Designing a nanobody against an archaeal acylphosphatase

Target, an archaeal acylphosphatase: MIRAHVIFEGKVQGVYFRAFVKKISDEMGINGWVKNLSDGNVEAVFEGEKDIVEKVIERCSTEHPRAIVRNTKISWEEPEHIIGFEIKY

Starting nanobody, numbered sequentially along its chain: QVQLVESGGGLVQTGGSLRLSCAASGRTFSDDAMGWFRQAPGKEREFVSSIGGRGNIQFYANSVKGRFTISRDNAKNTVYLQMNSLKAEDTAVYYCAAGDDEYPSLTDPNRADYWGQGTQVTVSS

Computed backbone of the complex, before any changes:
Amino acid sequence: MIRAHVIFEGKVQGVYFRAFVKKISDEMGINGWVKNLSDGNVEAVFEGEKDIVEKVIERCSTEHPRAIVRNTKISWEEPEHIIGFEIKY
Amino acid sequence: QVQLVESGGGLVQTGGSLRLSCAASGRTFSDDAMGWFRQAPGKEREFVSSIGGRGNIQFYANSVKGRFTISRDNAKNTVYLQMNSLKAEDTAVYYCAAGDDEYPSLTDPNRADYWGQGTQVTVSS
Repeated sequence: MIRAHVIFEGKVQGVYFRAFVKKISDEMGINGWVKNLSDGNVEAVFEGEKDIVEKVIERCSTEHPRAIVRNTKISWEEPEHIIGFEIKY
Repeated sequence: QVQLVESGGGLVQTGGSLRLSCAASGRTFSDDAMGWFRQAPGKEREFVSSIGGRGNIQFYANSVKGRFTISRDNAKNTVYLQMNSLKAEDTAVYYCAAGDDEYPSLTDPNRADYWGQGTQVTVSS
């Protein structure tokens, strides 16, 4: 069980990116949240098994058909044991 | 012969900035994670930052996130560490590392296959 704090930088708002992140997280059983930042980037937290969290982040960074994710910045944190994955507004 | 050669270390005041470079030779690392570790006197070598082969996915230790930025230029086979807002606790020898793992989770020094010689960074008040 690990927690990743992630900033997705690029053209990531206004393209349904948060819904995409939630969809992938739900499919792979990863808990956490995702929200837009005022600077145009997207912040997310992912909790789960390390290998699965890393795969979720990779898919979020590369698979959206319209977003341009130029940088994905990741750091590890202590888990908060979040249940479910939500979009924060 | 694979070599990782660090440069850009030095003495800087608290709040200052340095940019480290690590030039790789002997093979291409464009598909491999590269990164930075550091070792202060009397402490174990610790993870600082790593970057995946394509350069778009980066990892940071909590102690440096928001202050340090890792990047790479695959045409030059080189990885960089931009260090801003430096603190006394950033004083260490900084080592460049590379592994065979495509995913940029080079956060465990035991997974690094190649190491540089290290460059000293000293932050004084």

Every structure and binding outcome described here comes from computer prediction, and none has been measured.

Step 1. The binder takes two swaps, Q58M in CDR2 and P104L in CDR3. Gln58 hydrogen-bonds to the target's Asn71 and pairs its backbone with Thr72 and Ile74, while Pro104 has no lasting contact. The modelled interface deteriorates, and the starting design remains the running best. The variant cannot be placed reliably on the target, so neither swap can be singled out.

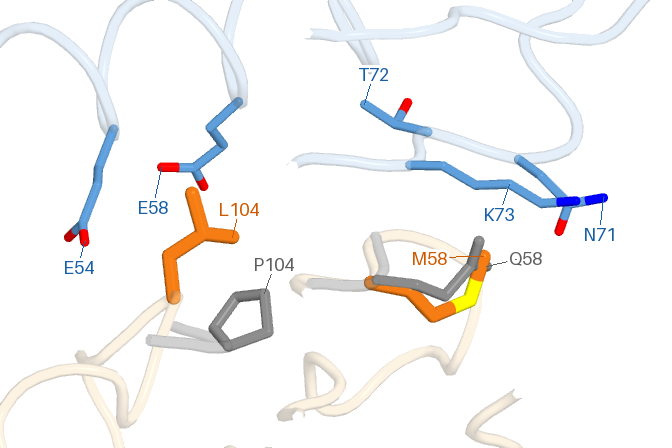
Q58M and P104L beside target Glu54, Glu58, Asn71, Thr72 and Lys73, with old side chains gray, new ones orange and target residues blue. In every panel, a dashed line is a polar contact in that particular model; the discussion ignores those that don't recur across predictions.

Step 2. I57S changes a CDR2 residue that only grazes the target's Ser61, Thr72 and Ile74. Predicted binding is much weaker, and the swap is dropped. No dependable binding position emerges. The isoleucine may matter more than its light contacts suggest, since a β-branched, hydrophobic side chain could steady this stretch of CDR2 in a way serine cannot.

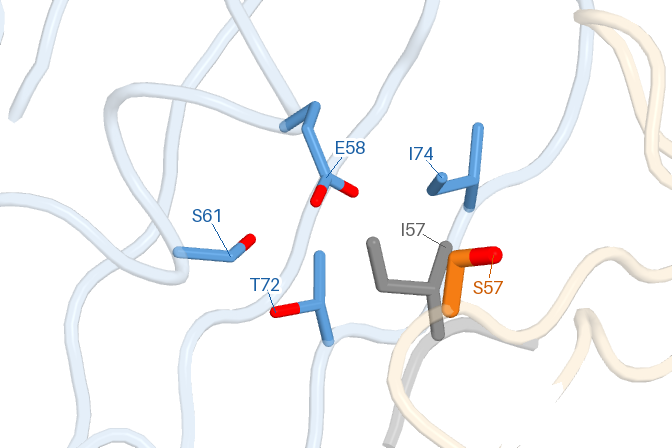
I57S laid onto the earlier design's pose, near target Glu58, Ser61, Thr72 and Ile74.

Step 3. I57S is now paired with T107R in CDR3, where Thr107 brushes the target's Lys50 and Trp76. The variant comes out far behind in the prediction and is set aside. Its placement is again uncertain. Ser57 is enough to account for the loss, so all we learn about Arg107 is that it offers no rescue.

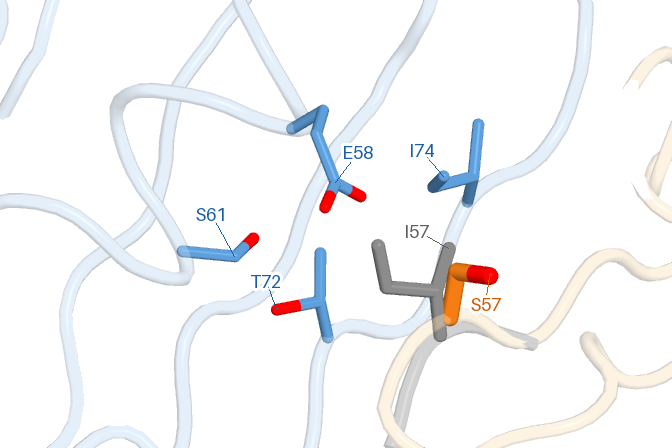
I57S superposed on the earlier design's pose, with target Glu58, Ser61, Thr72 and Ile74.

Step 4. Q58M and P104L return with T107S, which trims a methyl group from the threonine near the target's Lys50 and Trp76. The modelled interface improves, and this becomes the running best. Met58 keeps the backbone pairing and lies against the target's Asn71 and Lys73, Leu104 rests on helix residues Glu54 and Glu58, and Ser107 settles against Trp76. The binder's Ile57 also closes onto Thr72, its Lys65 hydrogen-bonds to His5, and its Arg111 forms a salt bridge with Asp51. Only T107S separates this variant from step 1, so it makes the difference in this background, probably by letting CDR3 sit closer to the target's tryptophan.

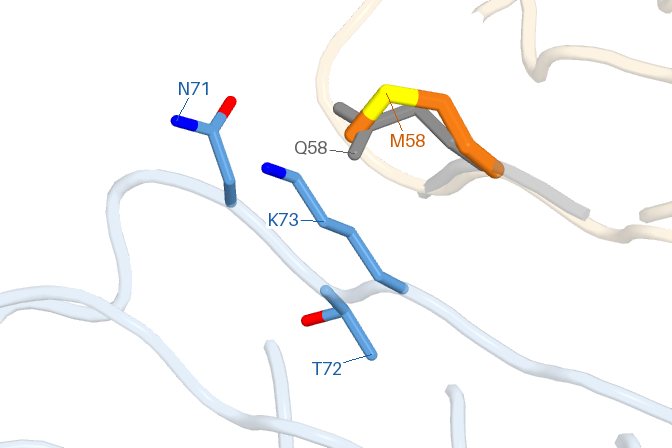
Q58M alongside target Asn71, Thr72 and Lys73.

Step 5. N56D, F59L and R111S go in together. The binder's Asn56 makes a backbone hydrogen bond with the target's Thr72, Phe59 lies on Ile74 and Trp76, and Arg111 forms salt bridges with Asp51 and Glu54. Computed binding goes down sharply, and none of the swaps is kept. There is no trustworthy complex to inspect, but losing an aromatic ring and making the binder more negative beside acidic target residues could both contribute.

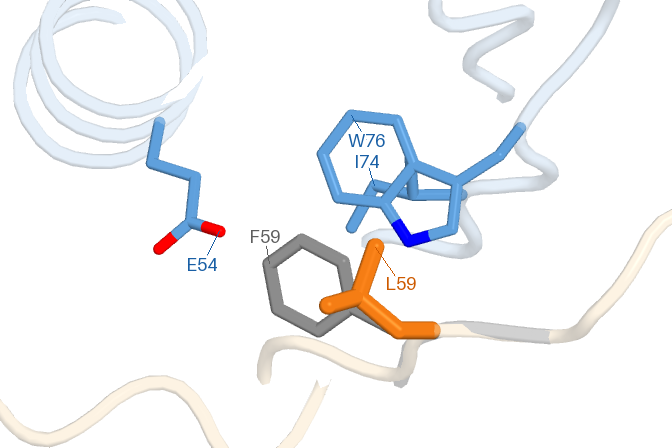
F59L laid onto the earlier design's pose, facing target Glu54, Ile74 and Trp76.

Step 6. D113L replaces a CDR3 aspartate that has no regular contact with the target. The swap is predicted to strengthen binding and joins the running best. Leu113 makes no contact either, so the interface does not explain the gain. An effect on the loop's shape or the binder's charge is possible.

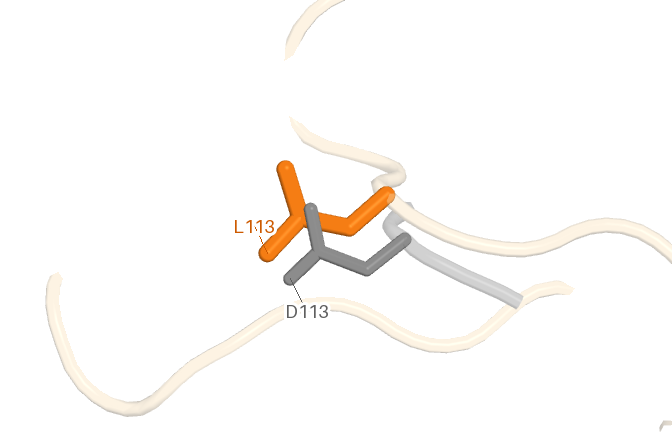
D113L, with no target residue close enough to draw.

Step 7. M58S and R111S shorten two long binder side chains, the methionine against the target's Asn71 and Lys73 and the arginine paired with Asp51 and Glu54. The modelled interface deteriorates badly, leaving the running best unchanged. Ser58 keeps only the backbone hydrogen bonds, and Ser111 no longer engages the target. The binder's Phe47 comes off Trp76, Leu104 leaves Glu58, and Ser107 moves its hydrogen bond from Trp76 to Lys50, although Tyr60 gains contact with Lys73. Backbone pairing alone seems insufficient, but the loss cannot be divided between the swaps.

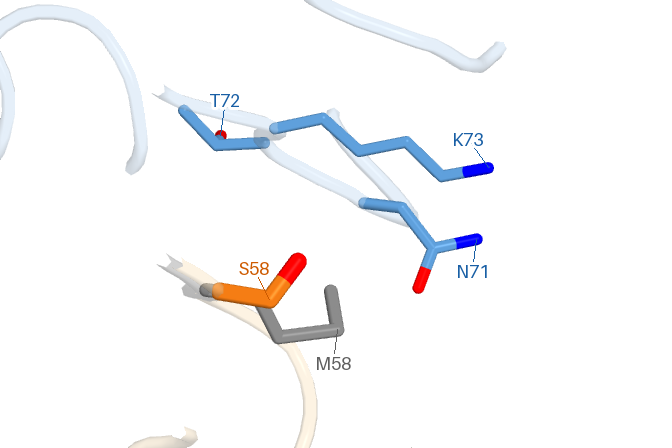
M58S next to target Asn71, Thr72 and Lys73.

Step 8. F59N changes the CDR2 phenylalanine, which in the running best touches the target's Glu54, Ile74 and Trp76. Predicted binding is far weaker, so Phe59 stays. The model finds no convincing way to dock the variant. A small polar amide is probably a poor substitute for a ring that covers hydrophobic surface between the target's strand and helix.

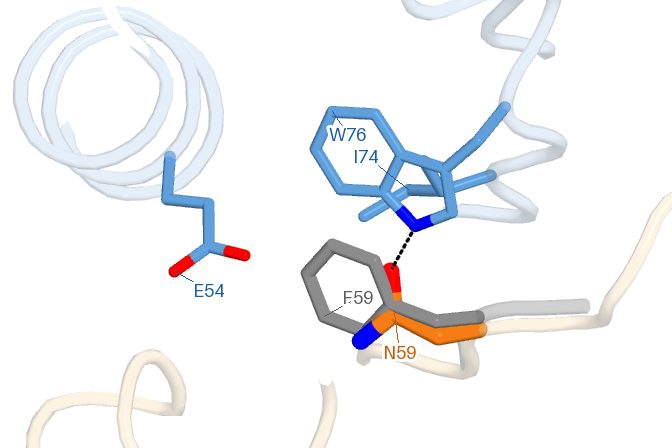
F59N with target Glu54, Ile74 and Trp76.

Step 9. F59M puts methionine at that same spot, and D108V replaces a CDR3 aspartate that skims the target's Lys50. The pair comes out far behind in the prediction and is discarded. Met59 reaches the same target residues as the ring, while Val108 has no stable contact. CDR3 rearranges: Leu106 meets Trp76, Ser107 leaves it to hydrogen-bond with Lys50, Leu104 loses Glu58, and the binder's Glu102 comes close to that same negatively charged residue. Either swap could cause the shift, and keeping the same neighbours at position 59 evidently does not guarantee the same fit.

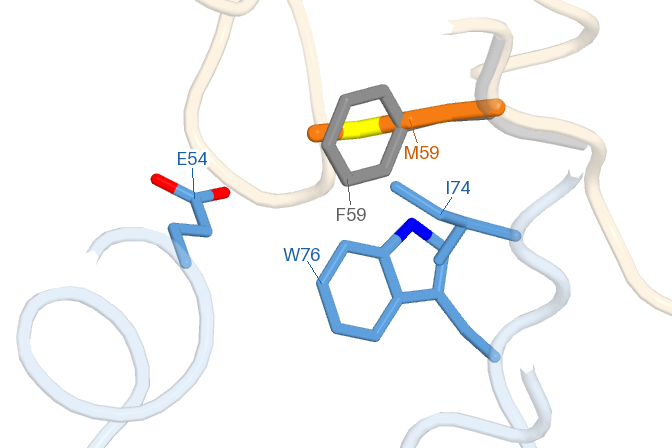
F59M among target Glu54, Ile74 and Trp76.

Step 10. F59W enlarges the ring over the target's Ile74 and Trp76, and S105K replaces a CDR3 serine that hydrogen-bonds to Glu54. Computed binding goes down steeply, and the running best stands. Trp59 keeps the old contacts and also reaches the target's Ile57, but Lys105 only brushes Glu54 despite its opposite charge. The target's Trp76 loses its contact with the binder's Phe47 and its hydrogen bond with Ser107. One or both larger side chains may be wedging the surfaces apart.

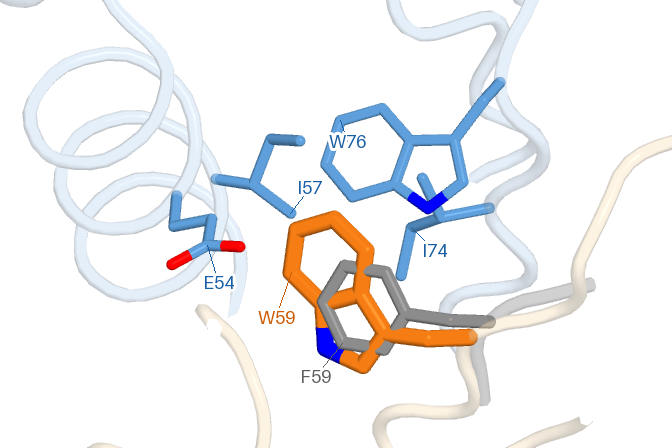
F59W with target Glu54, Ile57, Ile74 and Trp76.

Step 11. F59R and Y103R bring two arginines into the binder, replacing the ring on the target's Glu54, Ile74 and Trp76 and a CDR3 tyrosine that now has no consistent contact. Together they are predicted to weaken binding greatly and are not carried forward. Arg59 forms a salt bridge with Glu54 and still touches Ile74 but gives up Trp76, while Arg103 hardly reaches Glu58. The binder's Phe47, Leu104 and Ser105 also lose their holds on Trp76, Glu58 and Glu54, respectively. The new ion pair apparently cannot make up for so much lost contact.

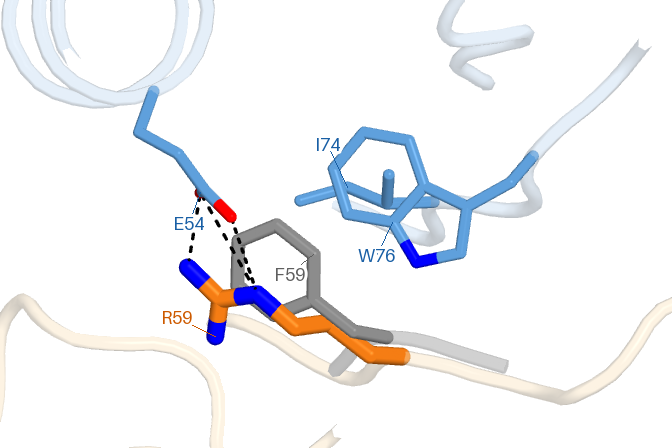
F59R beside target Glu54, Ile74 and Trp76.

Step 12. The swaps are N56S, F59I and S107T. The binder's Asn56 pairs with the backbone of the target's Thr72, while Phe59 and Ser107 both lean on Trp76, the serine also hydrogen-bonding to it. Predicted binding is much weaker, and the variant is dropped without a reliable complex to examine. Restoring Thr107 reverses the deciding change of step 4, which makes it a suspect, though the other swaps may share the blame.

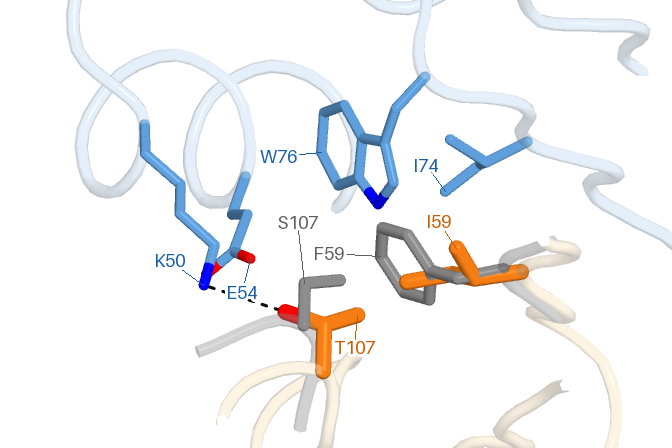
F59I and S107T near target Lys50, Glu54, Ile74 and Trp76.

Step 13. N56W, Y103K and R111E alter the binder's asparagine beside the target's Thr72, the non-contacting tyrosine, and the arginine bridging Asp51 and Glu54. The modelled interface deteriorates severely, so the running best is retained. The binding position is uncertain. Glu111 would face two carboxylates, making repulsion a plausible cause, but this combination does not isolate it.

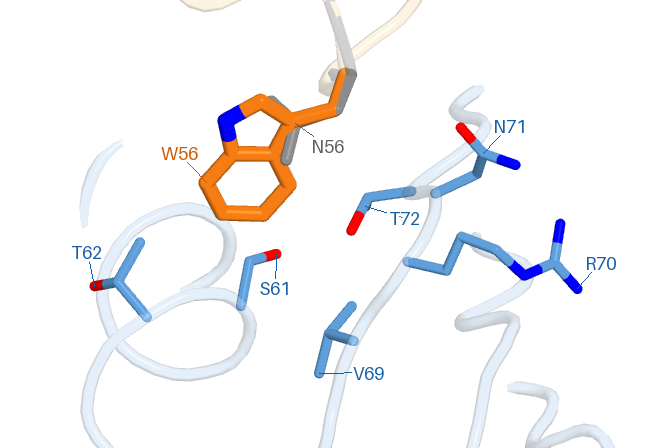
N56W near target Ser61, Thr62 and the stretch from Val69 to Thr72.

Step 14. E102R and P109E change two CDR3 residues, neither in regular contact with the target. Computed binding goes up, and both swaps enter the running best. The new side chains also stay clear of the target, but the binder's Leu104 picks up contact with Glu54. Removing a negative charge that can stray near the target's Glu58, as in step 9, might help, as might freeing the loop of a proline. The contacts cannot tell these apart.

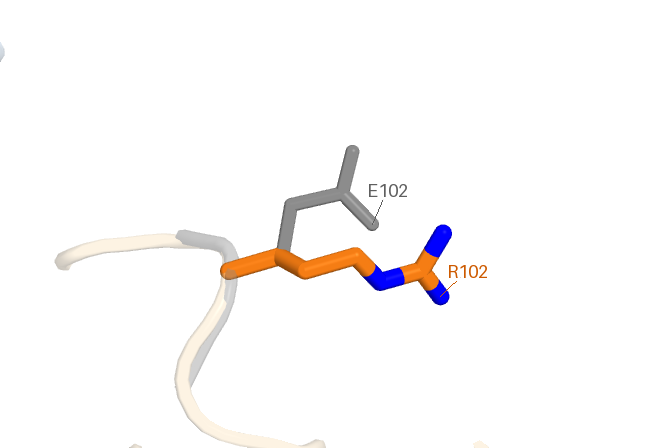
E102R, with no target residue near enough to show.

Step 15. A33V enlarges a CDR1 alanine that does not engage the target. Predicted binding is essentially unchanged, and the running best keeps Ala33. Val33 stays out of the interface too. The binder's Leu104 gains contact with the target's Ile57 while its Lys65 loses a hydrogen bond to Ser75, small shifts that may cancel.

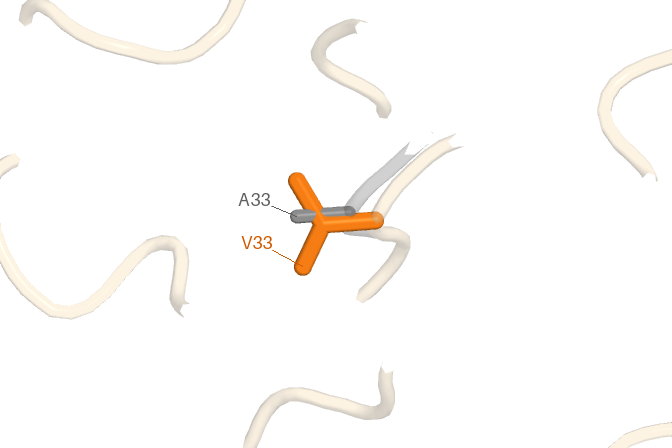
A33V, with no target residue within drawing range.

Step 16. D32Y in CDR1 and D100S and D101A in CDR3 remove three aspartates, none with a persistent target contact. The variant comes out behind in the prediction and is not kept. The replacements make no contacts either, though the binder's Phe59 loses Glu54 and its Leu104 gains the target's Ile57. The effect is presumably indirect, perhaps through loop shape. Stripping negative charge from the binder is evidently no general recipe.

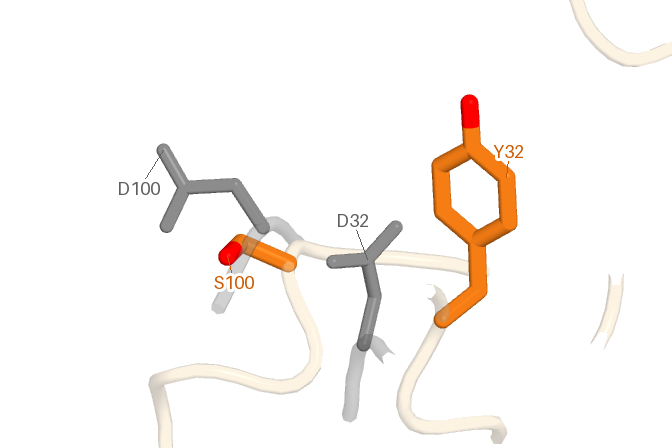
D32Y and D100S, with no target residue close enough to appear.

Step 17. S107H replaces the CDR3 serine that rests against the target's Trp76 and hydrogen-bonds to it. The swap is predicted to weaken binding, and Ser107 stays. His107 touches Lys50, Glu54 and Trp76 and hydrogen-bonds to Glu54, but the bond to Trp76 is gone, and the binder's Phe59 and Leu104 both lose Glu54. The larger ring seems to make its contacts at its neighbours' expense, consistent with a site that has little room.

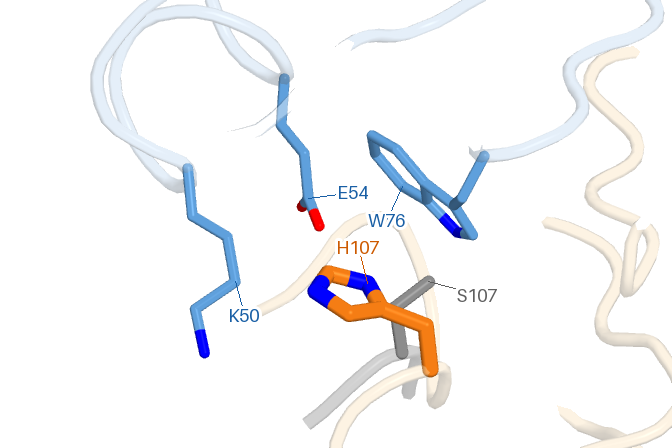
S107H among target Lys50, Glu54 and Trp76.

Step 18. F59S substitutes serine for the binder's ring on the target's Glu54, Ile74 and Trp76. Computed binding goes down heavily, and the swap is rejected. Ser59 still touches Ile74 and Trp76 but misses Glu54. The binder's Ser107 trades its hydrogen bond with Trp76 for one with Lys50, and Lys65 loses its bond to Ser75. The phenyl ring probably both buries hydrophobic surface and keeps the surrounding contacts aligned.

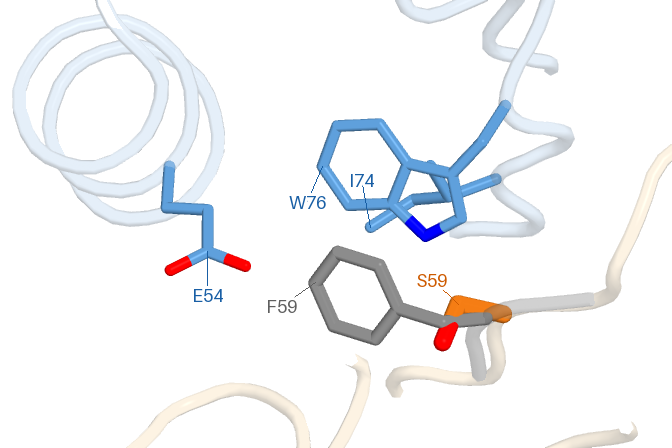
F59S facing target Glu54, Ile74 and Trp76.

The best design overall is that of step 14, carrying Q58M, E102R, P104L, T107S, P109E and D113L. Its interface is modelled with confidence, and its predicted binding is far stronger than that of the starting nanobody.

Final sequence: QVQLVESGGGLVQTGGSLRLSCAASGRTFSDDAMGWFRQAPGKEREFVSSIGGRGNIMFYANSVKGRFTISRDNAKNTVYLQMNSLKAEDTAVYYCAAGDDRYLSLSDENRALYWGQGTQVTVSS

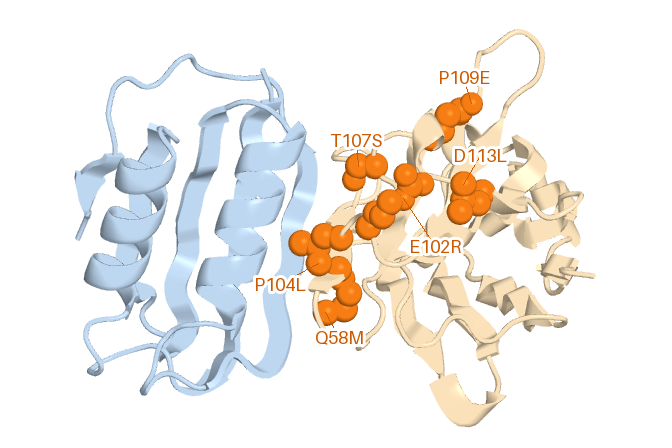
The whole final complex, with the target pale blue, the binder pale orange and side chains that differ from the start as orange spheres.

Against this target, the predictions favor a binder that pairs with one strand and grips the neighbouring helix. The binder's Asn56, Met58 and Tyr60 make backbone hydrogen bonds along the target's Thr72, Ile74 and Trp76, and its Lys65 adds hydrogen bonds to His5 and Ser75. Along this stretch, the favored side chains are isoleucine at 57, a long nonpolar one at 58 to lie against Asn71 and Lys73, and phenylalanine at 59 to span Glu54, Ile74 and Trp76. Every variant lacking Phe59 is predicted to bind far more weakly, although only asparagine and serine are tested alone.

On the helix side, the favored CDR3 has leucine at 104 against the target's Glu54 and Glu58, serine at 105 hydrogen-bonding to Glu54, and a positive arginine at 111 for Asp51 and Glu54. These are never changed singly, so their individual worth is less certain. The evidence is firmer for a small serine at 107 beside Trp76, which outperforms both threonine and histidine in direct comparisons. Leu113 and the Arg102 and Glu109 pair help in the predictions without touching the target.

The predictions argue against small polar residues at 57 or 59, extra bulk at 107, giving up the positive charge at 111, and wholesale removal of loop aspartates. A new salt bridge or hydrogen bond appears to be a poor trade when it disturbs the fit around the target's Trp76 and Glu54.